# Reading an arginine-rich face: a minibinder against a Yippee-like protein

R41 sits on a strand near the middle of this site, and it rarely has a contact to itself. In the starting model, three aspartates of the binder form salt bridges with it and a tyrosine packs against it. Around it the target offers more positive charge: R18, R33, R103 and K108, with K27 close by. Between these lie a different kind of surface, the aromatic rings of Y36 and Y43 and a strand edge where G37, S39 and G40 leave little side chain in the way.

The target is a Yippee-like protein from Petrosaviidae, a group of flowering plants, and the sequence may be one domain of it. The binder is a minibinder of 67 residues. Everything below was computed: the complexes are models, and the verdicts on binding are predictions drawn from those models, not measurements.

Target sequence: MGLLFLERLEGEGVFRCRRCRVDAASKDAIISRDFYGRSGRAYLFDHVVNICLGPNEDRYLVTGLHTVNDIYCSCCQQILGWRYEKAYEQSQKYKEGKYILERARMVKDG

Starting binder sequence: QKISVDDLSDELDDRVDEIYRRSGNPNIYKLVEAILNGDEEKEARLAKKFSPEDVEEARRIAEEALQ

In silico complex, binder last:
Amino acid sequence: MGLLFLERLEGEGVFRCRRCRVDAASKDAIISRDFYGRSGRAYLFDHVVNICLGPNEDRYLVTGLHTVNDIYCSCCQQILGWRYEKAYEQSQKYKEGKYILERARMVKDG
Amino acid sequence: QKISVDDLSDELDDRVDEIYRRSGNPNIYKLVEAILNGDEEKEARLAKKFSPEDVEEARRIAEEALQ
């Protein structure tokens, strides 16, 4: 139970945790909007804030085997998406070190 | 300039995502975007991929977004 330091994002278009509304990512950090899952759209970001990562887990995705970390809101612990630690297919390596946040887990209206 | 489906309010975004979840078809995002931008040819082509009910809801969403 240490202090929680929250970052604030500036600029137009900030996505926030749907549950607790802390900032999570800027629209400007979107790399791709072409991800779709069971719940709907998911966006690939090169930068996110106010998150904690879970342990590395191997998952078999449509695009092949990946090692991922679940992403949790650092304030309320809601799962927000996953981070790509490793992509085993060469065509998928552009995702490494990047963050998926699920649109259904975020809000952008204040 | 063109209106992106990604710029909808959270309420309208949630309604588009609901169509996606029940239809399983990500082309719904392109359909809504075509309607927002008045692209009648693209709207007609994409609408064939959805039920009439889903197309009507997409049109309502776009209408509300433009008000």

## The starting interface

The binder reaches the target with a loop, its first helix and the start of its second. In the loop, D6 forms salt bridges with the target's R33 and R41 and a hydrogen bond with Y43, D7 forms a salt bridge with K27, and the backbone of L8 hydrogen-bonds to K108.

Helix 1 carries a row of acids. D10 pairs with R103, D13 with R41, R103 and K108, D14 with R18, and D17 with R41. Farther along the same helix, Y20 and R21 hydrogen-bond to the backbone of G37 and S39. On helix 2, P26 and Y29 pack against Y36. Each step below changed one residue of the incumbent, the best design up to that point.

## The strand edge and Y36

Step 1 was R21Y, and it came out behind the incumbent in the prediction, so the starting design stayed in place. R21 is on helix 1, where its side chain hydrogen-bonded to the backbone of the target's S39 and packed against that residue. With tyrosine there, the model no longer settled on a dependable placement, so no new contact can be credited. One likely reason is shape: a rigid aromatic ring is a poor stand-in for a long, flexible chain.

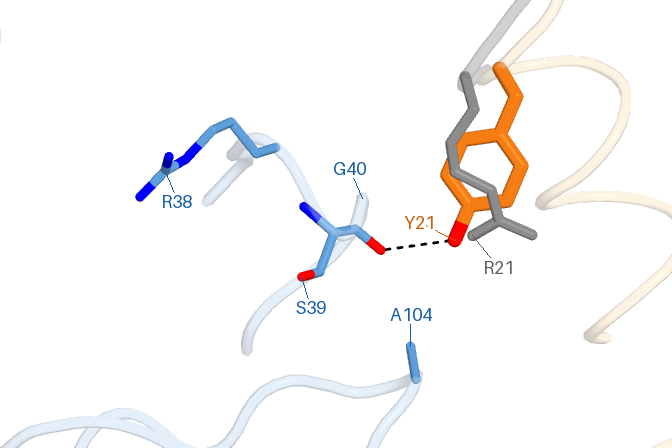
Close-up of R21Y, with the old side chain in gray, the new one in orange and the target's R38, S39, G40 and A104 in blue. Here and below, any dashes link polar atoms that lie close in one sampled model; the text counts only contacts that most of the models share.

Step 2, P26K, moved to the start of helix 2. Its predicted affinity was higher than the incumbent's, and it was carried forward as the new incumbent. P26 had packed against the target's Y36, and K26 did the same. Elsewhere the model lost the salt bridge between D6 and R33 and some packing of D10 on K108, so a simple tally of contacts does not account for the gain. A plausible contribution is that lysine's long chain can rest on an aromatic ring while its charge stays near water.

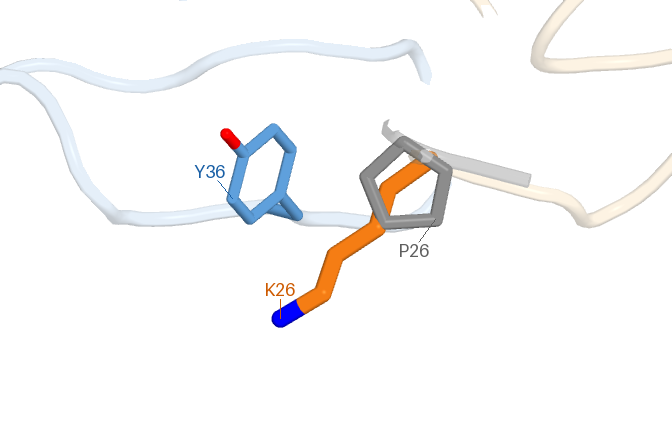
Close-up of P26K, with the target's Y36 drawn.

Step 3 replaced a helix 1 tyrosine, Y20I, and predicted affinity was far lower; the P26K design remained the incumbent. Y20 had packed on the target's Y36, S39 and G40, and its side chain had hydrogen-bonded to the backbone of G37. Isoleucine left the model without a reliable pose. It is greasy enough to pack, but it has neither an aromatic ring nor a polar group, which probably explains much of the loss.

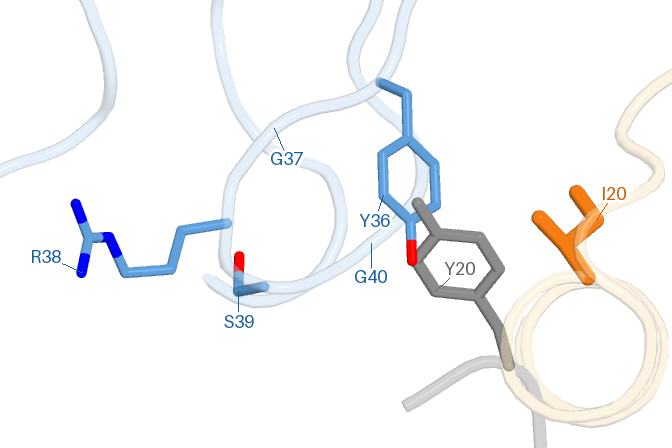
Close-up of Y20I, with the target's Y36, G37, R38, S39 and G40 drawn.

## The basic patch: R103, K27 and R18

Step 4, D10L, fell far behind the incumbent in the prediction and was not kept. D10, near the start of helix 1, made a salt bridge with the target's R103, packed on V107 and hydrogen-bonded to the backbone of K108. Leucine might have been expected to enjoy V107, but no trustworthy pose emerged. The likely problem is charge: leucine has nothing to offer an arginine.

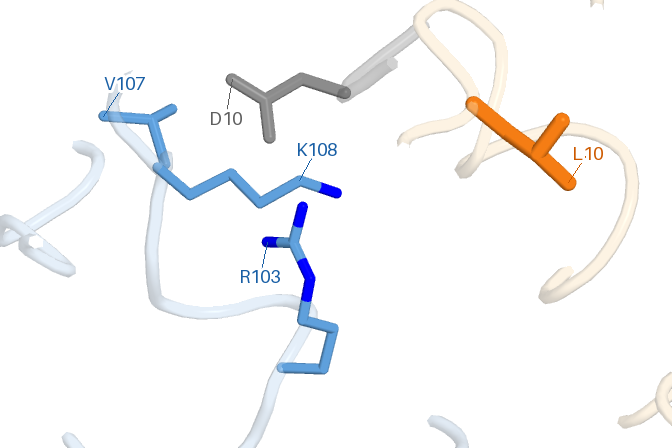
Close-up of D10L, with the variant laid onto the earlier design's pose and the target's R103, V107 and K108 drawn.

Step 5 turned to the loop with D7Y. The prediction placed it far below the incumbent, which was unchanged. D7 had one listed contact, a salt bridge with the target's K27. Tyrosine carries no negative charge to replace it, and the model could not place the variant with any certainty. Losing an acid beside a lysine is a reasonable, if partial, explanation.

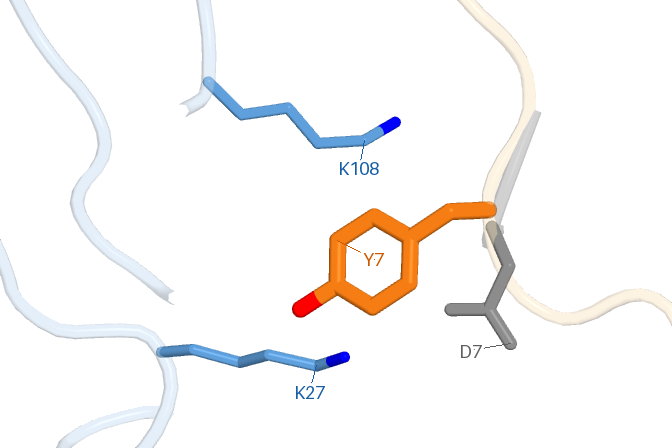
Close-up of D7Y, with the variant laid onto the earlier design's pose and the target's K27 and K108 drawn.

Step 6 was D14E, a substitution that keeps the charge and lengthens the side chain. Even so, predicted affinity was far lower, and the incumbent held. D14 had formed a salt bridge with the target's R18. E14 lost it and made only slight contact with A104.

The disturbance spread. D13 lost its salt bridges with R41 and K108, and D17 lost its own with R41, while D6 gained a salt bridge with R33 and a backbone hydrogen bond to K108. The extra length of glutamate seems to be the trouble, since the charge is the same.

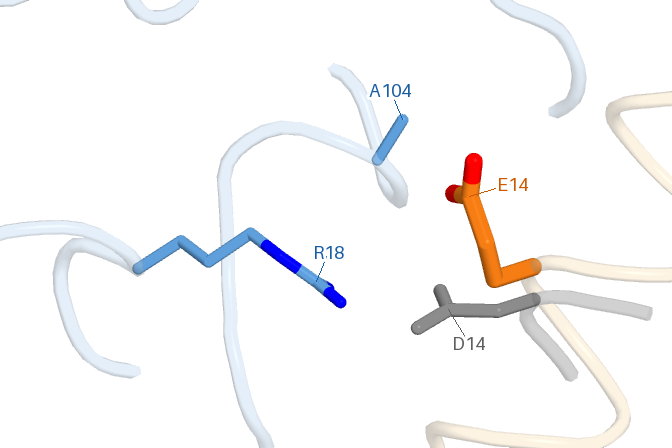
Close-up of D14E, with the target's R18 and A104 drawn.

## Back and forth between the strand edge and the basic patch

Step 7 returned to position 20 with Y20T, which came out far behind in the prediction; the incumbent stayed as it was. Threonine keeps a hydroxyl group but gives up the ring that had packed on the target's Y36, S39 and G40. The modelled pose was again too uncertain to read. A polar group on a small side chain apparently does not make up for the missing aromatic bulk.

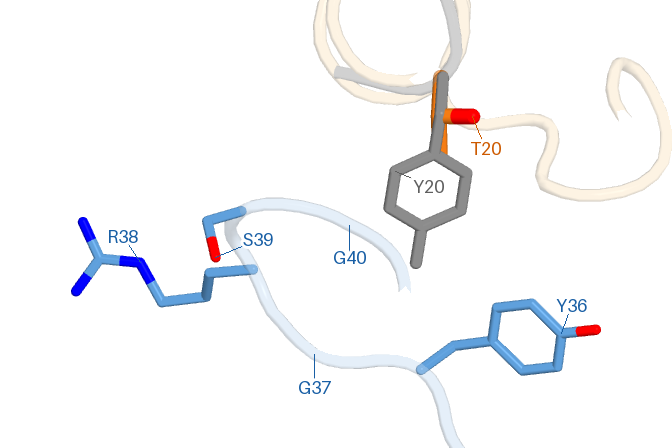
Close-up of Y20T, with the variant laid onto the earlier design's pose and the target's Y36, G37, R38, S39 and G40 drawn.

Step 8, D7W, was predicted to bind less well than the incumbent, though the gap was smaller than for D7Y. It was set aside. This time the model did show where the new side chain went: W7 packed on the target's F15, K27 and R33. In exchange, the salt bridge with K27 was gone, D6 lost its hydrogen bond to Y43, and D13 and D17 each lost a salt bridge with R41. New aromatic packing probably did not repay the lost negative charge.

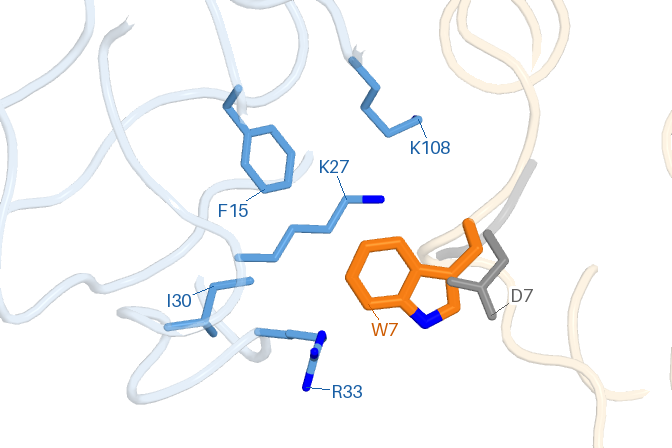
Close-up of D7W, with the target's F15, K27, I30, R33 and K108 drawn.

Step 9 put a nonpolar chain at position 14, D14M, and predicted affinity dropped a long way. The incumbent was kept. M14 still packed on the target's R18, but packing is not a salt bridge, and the uncharged methionine could not form one. D13 also lost its salt bridge with K108 and D17 its salt bridge with R41, while D17 picked up packing on G40. The loss of charge opposite an arginine is the simplest reading.

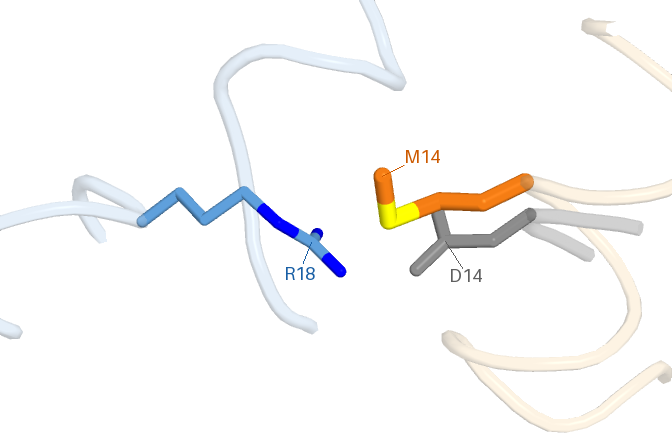
Close-up of D14M, with the target's R18 drawn.

Step 10, Y20E, was another large drop in the prediction, leaving the incumbent where it was. Glutamate is polar, and R41 is not far from this part of the strand, so an acid might look sensible here. Yet the model found no convincing arrangement for it. Like isoleucine and threonine before it, glutamate lacks the aromatic ring that Y20 laid against Y36, S39 and G40.

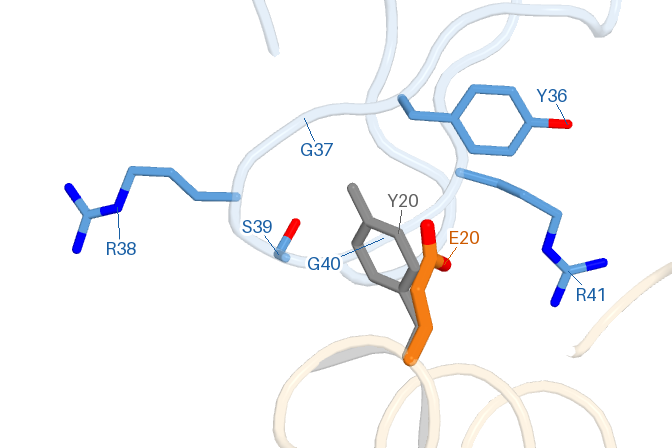
Close-up of Y20E, with the variant laid onto the earlier design's pose and the target's Y36, G37, R38, S39, G40 and R41 drawn.

Step 11 tested an aromatic residue at position 10. D10Y ended far behind the incumbent in the prediction and was dropped. The aspartate's salt bridge with the target's R103, its packing on V107 and its hydrogen bond to the backbone of K108 had no dependable replacement in the model. Tyrosine can hydrogen-bond, but it is bulkier and uncharged, and the missing charge is what it shares with leucine.

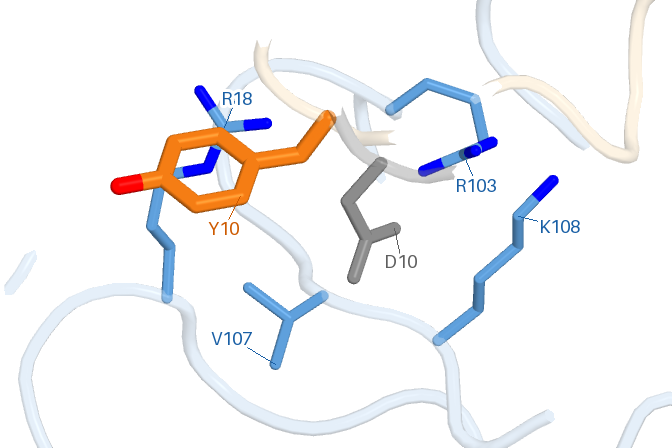
Close-up of D10Y, with the target's R18, R103, V107 and K108 drawn.

## The middle of helix 1, facing R41 and R103

Step 12, D17S, gave a higher predicted affinity than the incumbent and became the new one. On paper this looks odd. D17 had a salt bridge with the target's R41, whereas S17 only grazed S39 and G40. D13 also lost its salt bridges with R41, R103 and K108. On the other side of the ledger, D6 regained a salt bridge with R33 and added a backbone hydrogen bond to K108.

The contacts alone do not explain the improvement. One possibility is that taking an acid out of a helix face crowded with them eased repulsion between like charges.

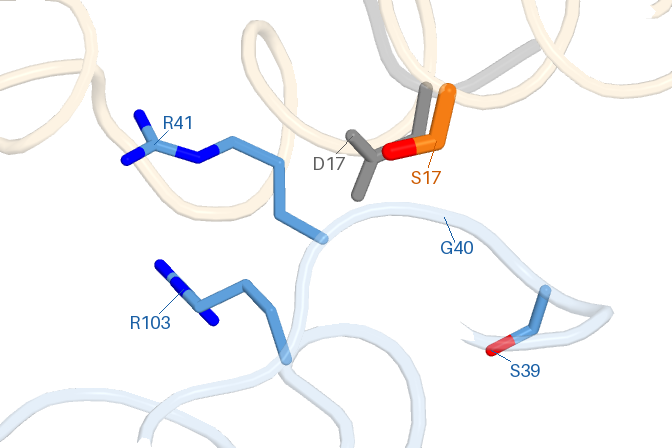
Close-up of D17S, with the target's S39, G40, R41 and R103 drawn.

Step 13 went back to the loop with D7V, and the predicted affinity was far lower, so the D17S design stayed as the incumbent. In this background D7 hardly touched the target, with only a light contact to K108. Valine still left the model without a pose to rely on. Few contacts were there to lose, so the explanation is thin, but the substitution again removed a negative charge from a basic neighborhood.

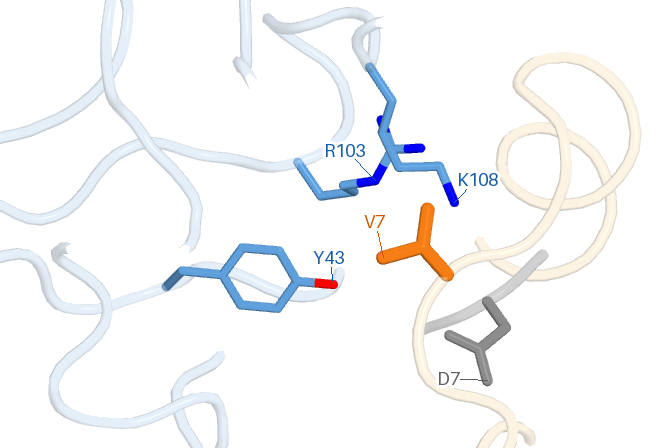
Close-up of D7V, with the variant laid onto the earlier design's pose and the target's Y43, R103 and K108 drawn.

Step 14 was D13M, and it came out far ahead in the prediction, replacing the incumbent. By this point D13 had no salt bridge left and simply packed on the target's R103. M13 made only glancing contact with Y43 and R103. Nearby, D6 gained packing on Y43 but lost its salt bridge with R33, and Y20 no longer packed on Y36.

So small a change in contacts does not explain so large a predicted gain. It may help that an acid with no salt bridge pays a price for being buried, while a methionine does not.

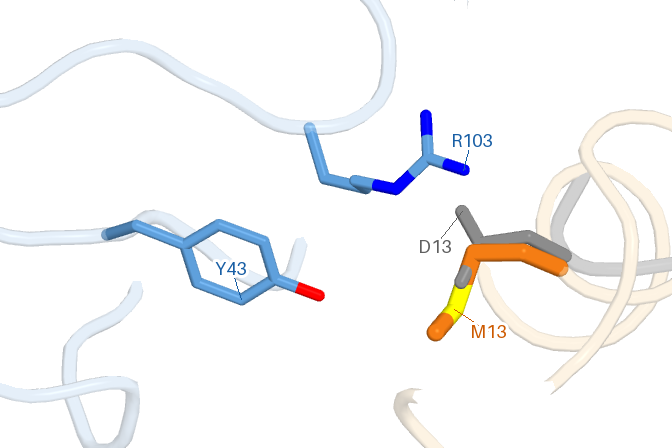
Close-up of D13M, with the target's Y43 and R103 drawn.

Step 15, D10N, was predicted to be weaker than the incumbent, and it was not carried forward. This is the most informative swap at position 10, because asparagine is nearly the same size as aspartate. N10 kept the packing on the target's V107 and the hydrogen bond to the backbone of K108. The salt bridge with R103 became a hydrogen bond. With so little else altered, the lost charge is the likeliest cause.

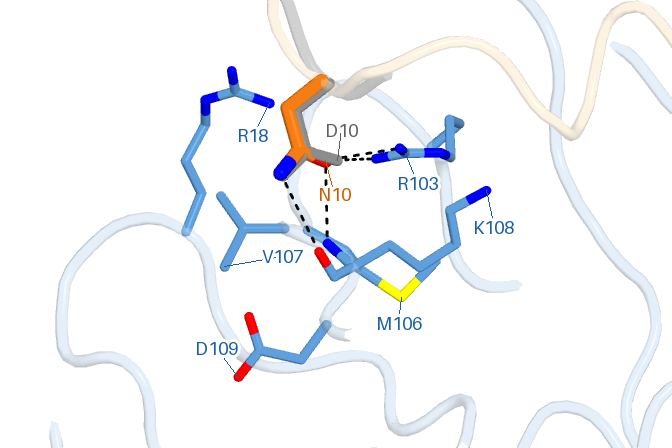
Close-up of D10N, with the target's R18, R103, M106, V107, K108 and D109 drawn.

## The loop at K108 and R41, and S39 once more

Step 16, L8A, dropped far below the incumbent in the prediction, and the incumbent stood. The only contact listed for L8 was a hydrogen bond from its backbone to the target's K108. Alanine has a backbone too, so that contact cannot explain the result by itself. The model gave no firm pose for A8, and the loss of leucine's larger nonpolar side chain is the one clear chemical difference.

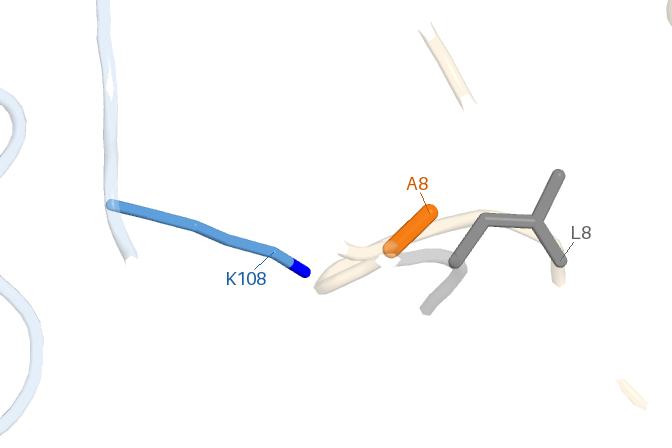
Close-up of L8A, with the variant laid onto the earlier design's pose and the target's K108 drawn.

Step 17, R21Q, landed about level with the incumbent in predicted affinity, so the incumbent was retained. Q21 kept both of arginine's contacts, the hydrogen bond to the backbone of the target's S39 and the packing against it. D7 also gained a backbone hydrogen bond to K108. Glutamine is flexible and polar but uncharged, which suggests that the positive charge of R21 matters little here.

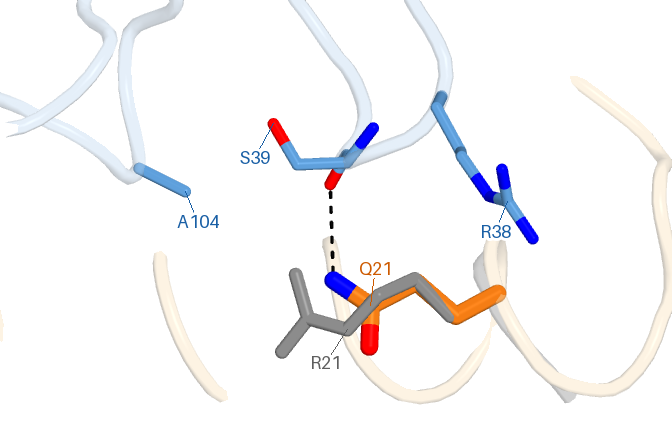
Close-up of R21Q, with the target's R38, S39 and A104 drawn.

Step 18, D6G, was a steep loss in the prediction and changed nothing in the incumbent. D6 was by now the busiest residue in the loop: it packed on the target's R33 and Y43, paired with R41 in a salt bridge, hydrogen-bonded to Y43, and made a backbone hydrogen bond to K108. Glycine has no side chain to do most of this, and the modelled pose was not dependable.

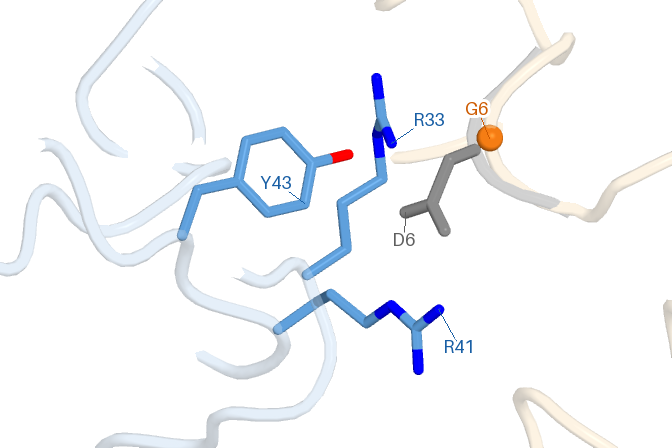
Close-up of D6G, with the variant laid onto the earlier design's pose and the target's R33, R41 and Y43 drawn.

Step 19, D6A, was also predicted to bind far less well, and the incumbent was kept. Alanine restores a small side chain but not the acid, and once more no confident placement followed. Both substitutions at position 6 removed the charge that faced R41, which is the likely common cause.

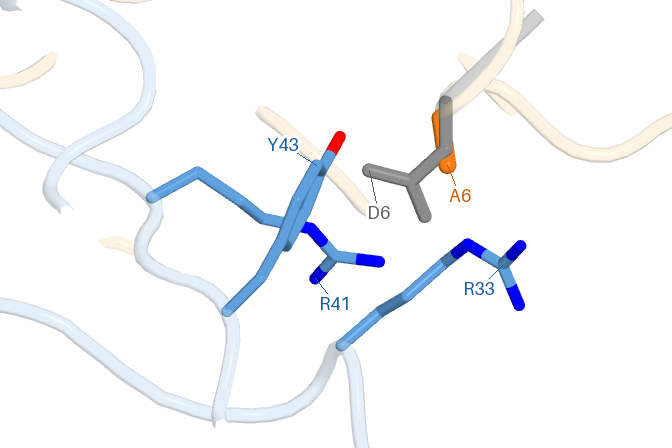
Close-up of D6A, with the variant laid onto the earlier design's pose and the target's R33, R41 and Y43 drawn.

The best design overall was therefore the one from step 14, which carries P26K, D17S and D13M. It was predicted to bind far better than the starting design, and its modelled interface is confident.

Final binder sequence: QKISVDDLSDELMDRVSEIYRRSGNKNIYKLVEAILNGDEEKEARLAKKFSPEDVEEARRIAEEALQ

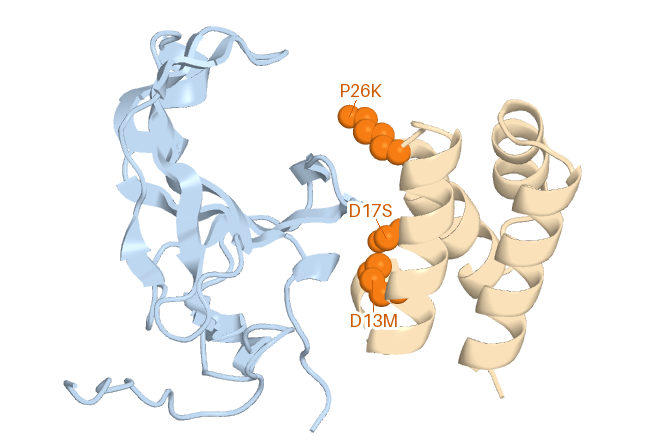
The whole final complex, with the target in pale blue, the binder in pale orange and the side chains that differ from the start as orange spheres.

## What this target wants from a binder

The predictions favor acids at chosen points rather than acids everywhere. D6, facing the target's R41 and Y43, and D10, facing R103, each lost predicted affinity with every replacement tried. For D10, even asparagine was worse, which points to charge. D14, opposite R18, appears to need both the charge and the short length of aspartate, since glutamate and methionine both fell far behind. D7 also did best as an acid, although its contacts were slight by the later steps and the reason is less certain.

Positions 13 and 17 behaved differently. Replacing an aspartate there with methionine or serine raised predicted affinity, even though these residues began with salt bridges to R41 and its neighbors. Relief of crowded negative charge is a fair guess, not a demonstrated cause. The practical reading is that a salt bridge in a model is no guarantee that the acid is helping.

Along the strand edge, the predictions favor an aromatic residue that can also hydrogen-bond at position 20. Greasy, small polar and acidic replacements all failed by a wide margin. Position 21 favors a flexible polar chain that reaches the backbone of S39; arginine and glutamine were about equal, and tyrosine was worse. Lysine suits position 26 beside Y36 better than proline did. Y29, which packs on Y36 and R41, was never varied, so its importance is only suggested by its contacts.

In the loop, L8 is best left alone, though alanine was the only alternative tried and the contacts do not say why it failed. What to avoid, on these predictions, is trading the acids at positions 6, 7, 10 and 14 for nonpolar or aromatic side chains, or giving up the tyrosine at 20. Whether any of these designs binds in reality remains unknown.